Client: The target is a DUF2267 domain-containing protein from Streptomyces.

Target sequence: MRLDEFLTLVRDRGEYHSEDEAEQVSRAVLWVVASRVGPEEATALASDLPAPLAEALRLERGRPESFGRDEFLQRVAQQTGARPRTAEWDAGAVLSTLTEAVPGERVDRLLTHLPTDCADLFGRTAGR

Starting minibinder sequence: PTIMEASEQLREELDPNDNEAHLAIRMMRSAAKKGDKEKMQAALAELRSLGAITSERAEEVQRELERQVAALN

Consultant: Every structure and outcome here is a model's prediction, plausible but unconfirmed by measurement.

Client: The binder's E20, on helix 2, forms salt bridges with target R83 and R85. Is predicted binding gained or reduced with E20K?

Consultant: Greatly reduced, and the binder has no reliable placement. Lysine probably puts repulsion where opposite charges attracted. The starting sequence remains the working design.

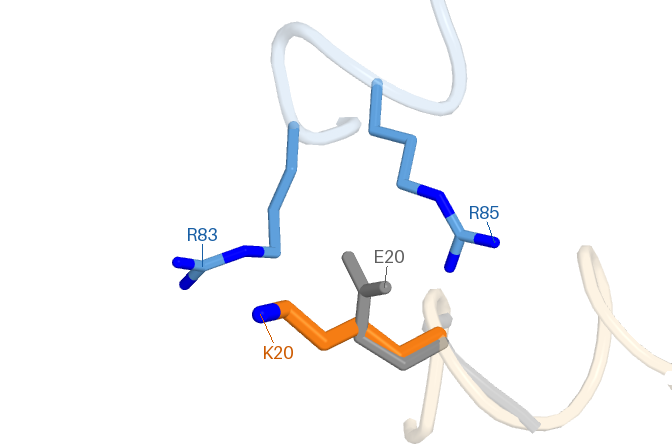
E20K is overlaid on the earlier pose, with the old side chain gray, the new one orange, and target R83 and R85 blue. In every panel, a dashed line is a polar contact in that particular model; the description keeps to bonds found in a majority of the models.

Client: Binder L23, on helix 2, rests against target R85, T86 and W89. True or false: the L23M design and the working design are predicted to bind about equally?

Consultant: False; modelled binding is worse, and the pose is uncertain. Methionine is also hydrophobic, so leucine's compact, branched shape may be what matters.

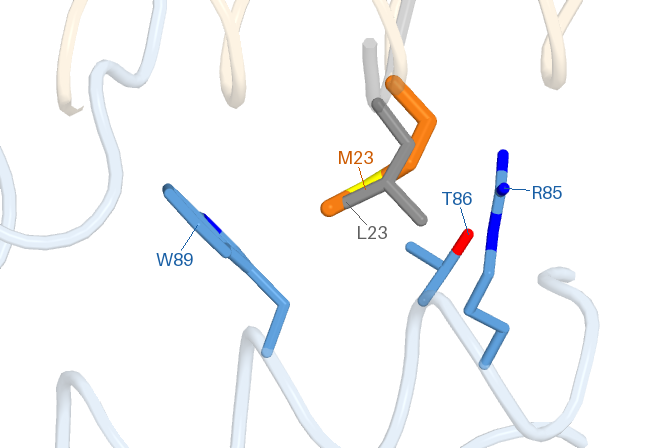
L23M is shown with target R85, T86 and W89.

Client: One turn along, binder M27 touches target W89. How does predicted affinity change with M27Y?

Consultant: It falls, with no dependable pose to inspect. A rigid tyrosine may fit against the tryptophan less easily than flexible methionine.

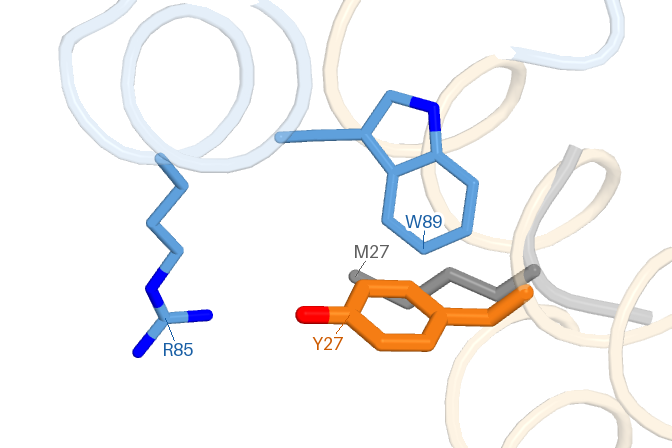
M27Y is shown with target R85 and W89.

Client: E20G removes the binder side chain that pairs with target R83 and R85. Is this a better binder than the working design?

Consultant: No, it's predicted to be poorer, and its placement is unclear. Losing the negative charge probably hurts, and glycine may also loosen the helix.

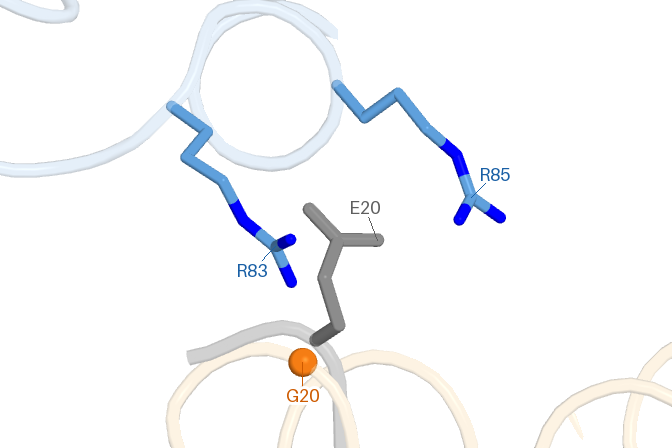
E20G appears beside target R83 and R85.

Client: L23W enlarges the binder residue lying against target R85, T86 and W89. Keep or toss?

Consultant: Toss; predicted binding worsens, and no convincing pose emerges. Tryptophan may be too bulky for the space leucine fills.

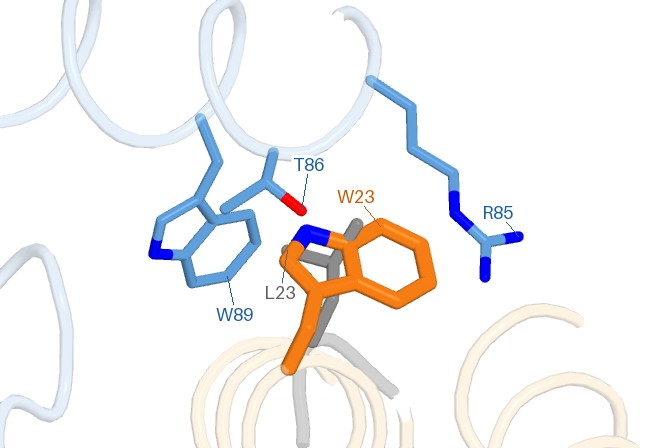
L23W appears beside target R85, T86 and W89.

Client: Binder N19, on helix 2, only grazes target G81, A82 and T86. Is binding gained or reduced with N19D?

Consultant: Gained, in the prediction, so this becomes the working design. D19 sits against target A82 and T86, hydrogen-bonding to T86 and the backbone of R83. A carboxylate probably makes a stronger acceptor in this positive patch. The gain comes despite two lost salt bridges: binder E20 with target R85, and binder R26 with target E21.

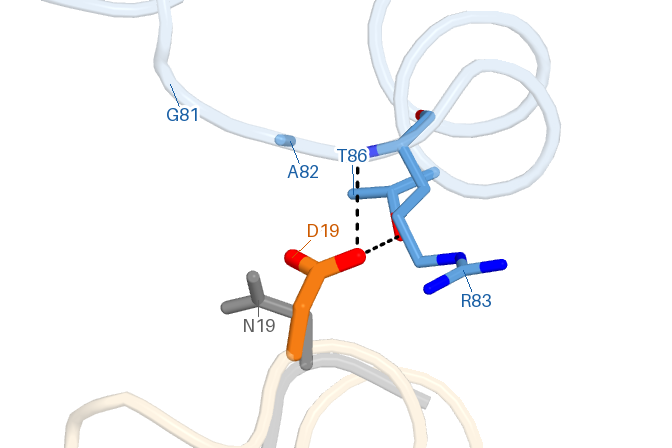
N19D is shown with target G81, A82, R83 and T86.

Client: P1, in the binder's opening loop, has no lasting contact with the target. True or false: P1Q leaves predicted binding about equal?

Consultant: False; it improves, and P1Q joins N19D in the working design. Glutamine makes no lasting contact either, so the contacts don't explain the gain.

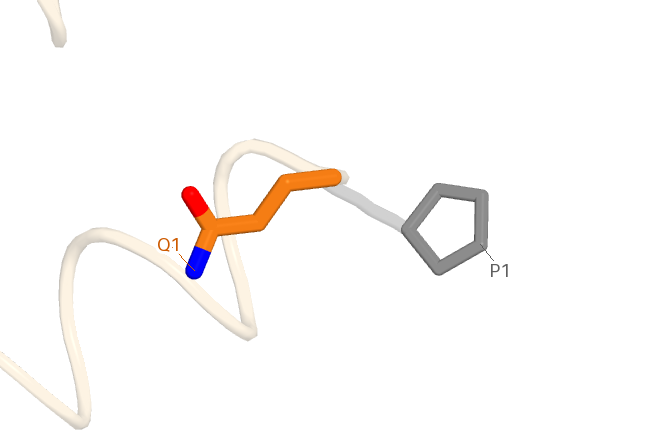
P1Q is shown with the old binder overlaid on the new pose and no target residue nearby.

Client: Binder R26, on helix 2, lies against target E15, Y16 and W89. Describe the change in predicted affinity with R26Y.

Consultant: It falls sharply, and the binder's position becomes uncertain. Arginine's flexible reach and positive charge probably suit this acidic and aromatic patch in a way tyrosine cannot.

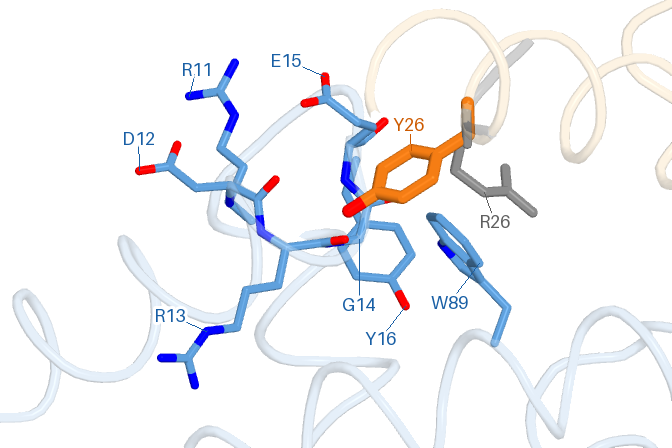
R26Y is overlaid on the earlier pose, near target residues including G14, E15, Y16 and W89.

Client: Binder D19 touches target A82 and hydrogen-bonds to T86 and the R83 backbone. Does D19S make a better binder?

Consultant: No, it's expected to be poorer. S19 merely brushes target T86, and those hydrogen bonds disappear. Serine probably lacks the reach and charge to hold them.

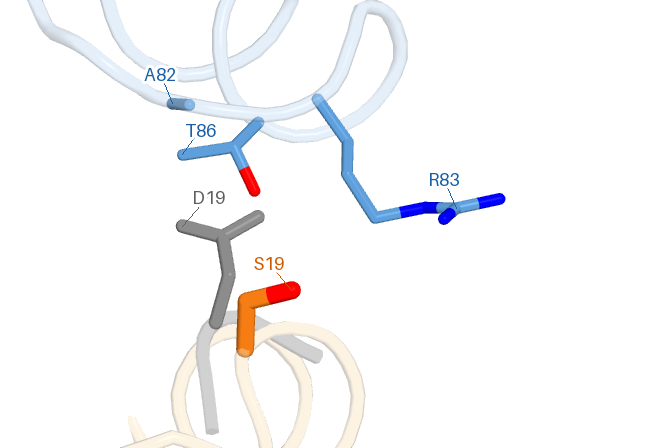
D19S is shown with target A82, R83 and T86.

Client: Binder E46, on helix 3, forms a salt bridge with target R85. E46D: keep or toss?

Consultant: Either; predicted binding is about the same. D46 retains the bridge, suggesting that either length of acid can reach. The working design keeps E46.

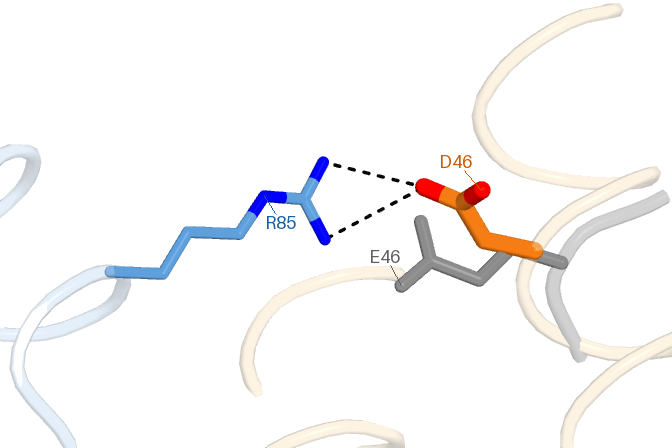
E46D appears beside target R85.

Client: L23D puts an acid where the binder's leucine meets target R85, T86 and W89. Is modelled binding gained or reduced?

Consultant: Greatly reduced, with no trustworthy pose. Despite the nearby arginine, aspartate probably sacrifices hydrophobic packing and buries a charge. Together with the methionine and tryptophan swaps, this suggests both shape and nonpolar character matter.

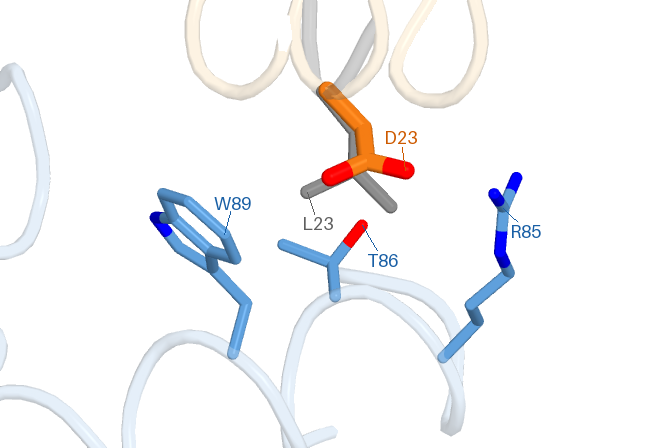
L23D is overlaid on the earlier pose beside target R85, T86 and W89.

Client: Binder R29, on helix 2, leans on target E15 and forms a salt bridge with it. True or false: R29H leaves predicted binding about equal?

Consultant: False; it worsens. H29 still touches E15 and hydrogen-bonds to it, but loses the salt bridge, probably because histidine is mostly neutral. Binder R11 also loses its bond to the target's E15 backbone, while binder R26 leaves target W89 and bonds to the G14 backbone. These shifts may contribute too.

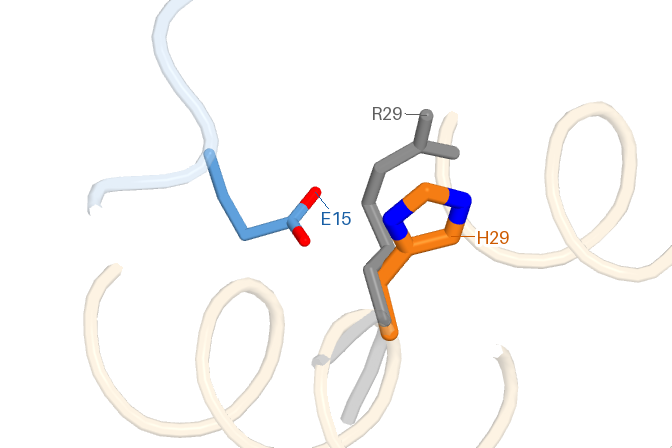
R29H is shown with target E15.

Client: D19T replaces the binder aspartate that engages target A82, R83 and T86. What happens to predicted affinity?

Consultant: It falls. T19 only skims target G81, R83 and T86, although binder R26 regains its bridge to target E21. Like asparagine and serine, threonine is neutral, which suggests the hydrogen bonds here depend on the carboxylate.

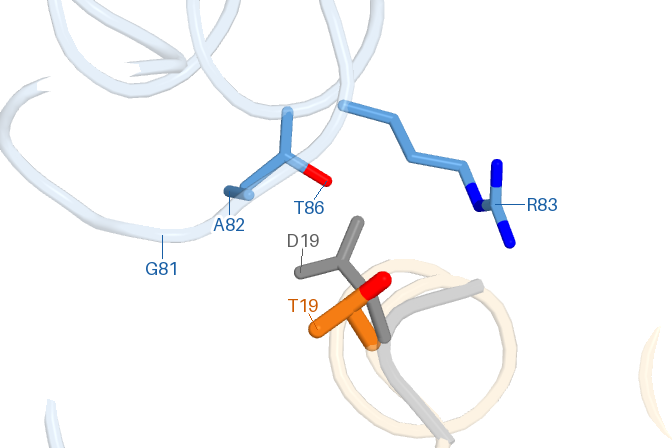
D19T appears beside target G81, A82, R83 and T86.

Client: Binder R11, on helix 1, rests on target H17 and hydrogen-bonds to both it and the E15 backbone. Is the R11E version a better binder?

Consultant: No, it's predicted to be poorer. E11 bonds to H17 but loses the packing and the backbone bond. Glutamate cannot donate to a backbone carbonyl as arginine can, and target E15 may repel it.

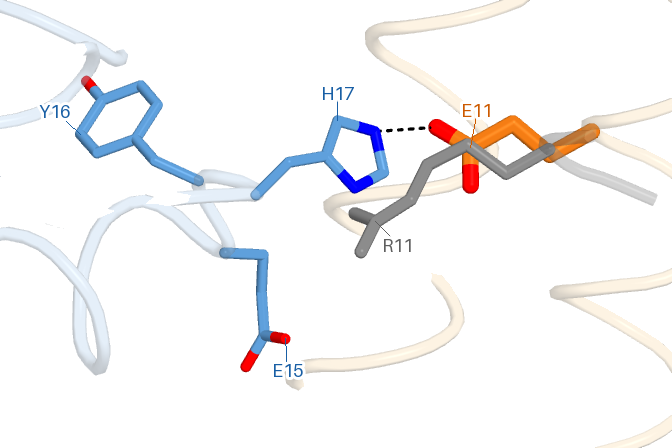
R11E is shown with target E15, Y16 and H17.

Client: Binder M28, on helix 2, has no consistent contact with the target. M28F: keep or toss?

Consultant: Keep; predicted binding improves greatly, and M28F enters the working design. F28 has no consistent target contact either, so the contacts offer no explanation. It might steady the binder's own fold, but that is conjecture.

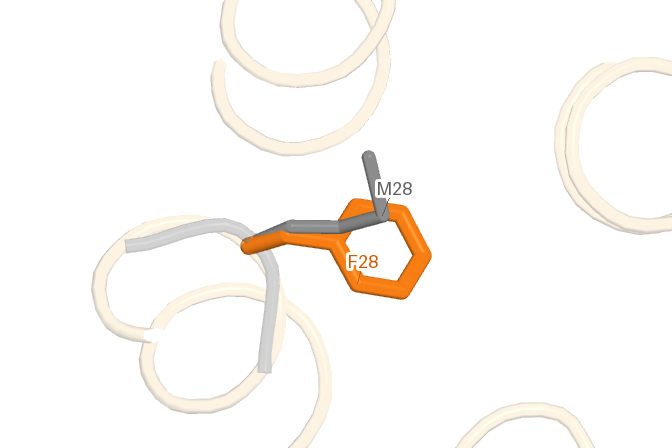
M28F is shown with no target residue close enough to draw.

Client: Q1P restores proline at the binder's tip, where glutamine makes no lasting target contact. True or false: this design and the working design bind about equally?

Consultant: True, about equally in the prediction, so Q1 stays. Proline again makes no lasting contact. Glutamine's earlier advantage may depend on the rest of the sequence, or reflect variation between predictions.

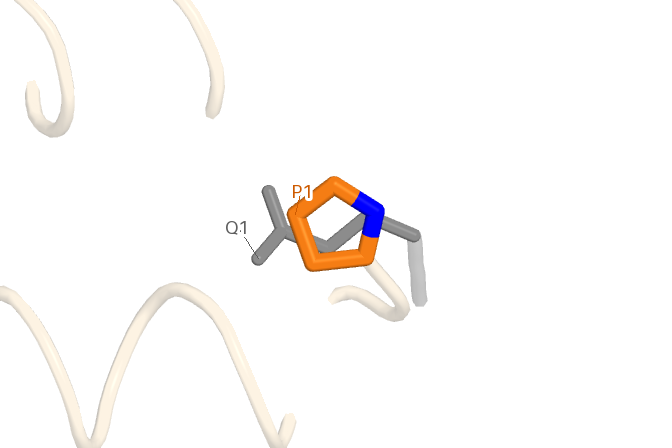
Q1P is shown with no target residue nearby.

Client: Which design comes out best overall?

Consultant: P1Q/N19D/M28F, which is predicted to bind far better than the start and has a confidently modelled interface.

Its sequence: QTIMEASEQLREELDPNDDEAHLAIRMFRSAAKKGDKEKMQAALAELRSLGAITSERAEEVQRELERQVAALN

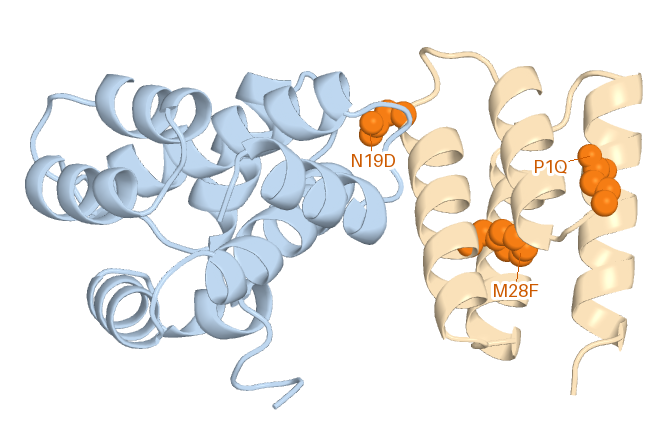
The whole complex shows the target in pale blue and the binder in pale orange, with the P1Q/N19D/M28F side chains as orange spheres.

Client: What does this target want from a binder?

Consultant: The predictions favor a helix 2 face that runs from acidic through hydrophobic to basic. At the acidic end, binder D19 hydrogen-bonds to target R83 and T86, and binder E20 lies against R83. From helix 3, either glutamate or aspartate at position 46 pairs with target R85.

In the middle, binder L23, M27 and S30 gather around target W89, with leucine and methionine preferred to the alternatives tried. At the basic end, binder R26 spans target G14, E15, Y16 and W89, while binder R29 and K33 form salt bridges with E15. From helix 1, binder R11 bonds to the target's E15 backbone and binder E8 to target H17. No swap probes binder E8, S30 or K33. Outside the contacts, phenylalanine is favored at binder position 28, while the case for Q1 is weak.

On the binder, the predictions argue against neutral residues at 19, lysine or glycine at 20, a longer or bulkier side chain at 23, tyrosine at 27, and giving up the arginines at 11, 26 or 29. The largest predicted losses come from reversing the charge at 20, putting an acid at 23 and placing tyrosine at 26.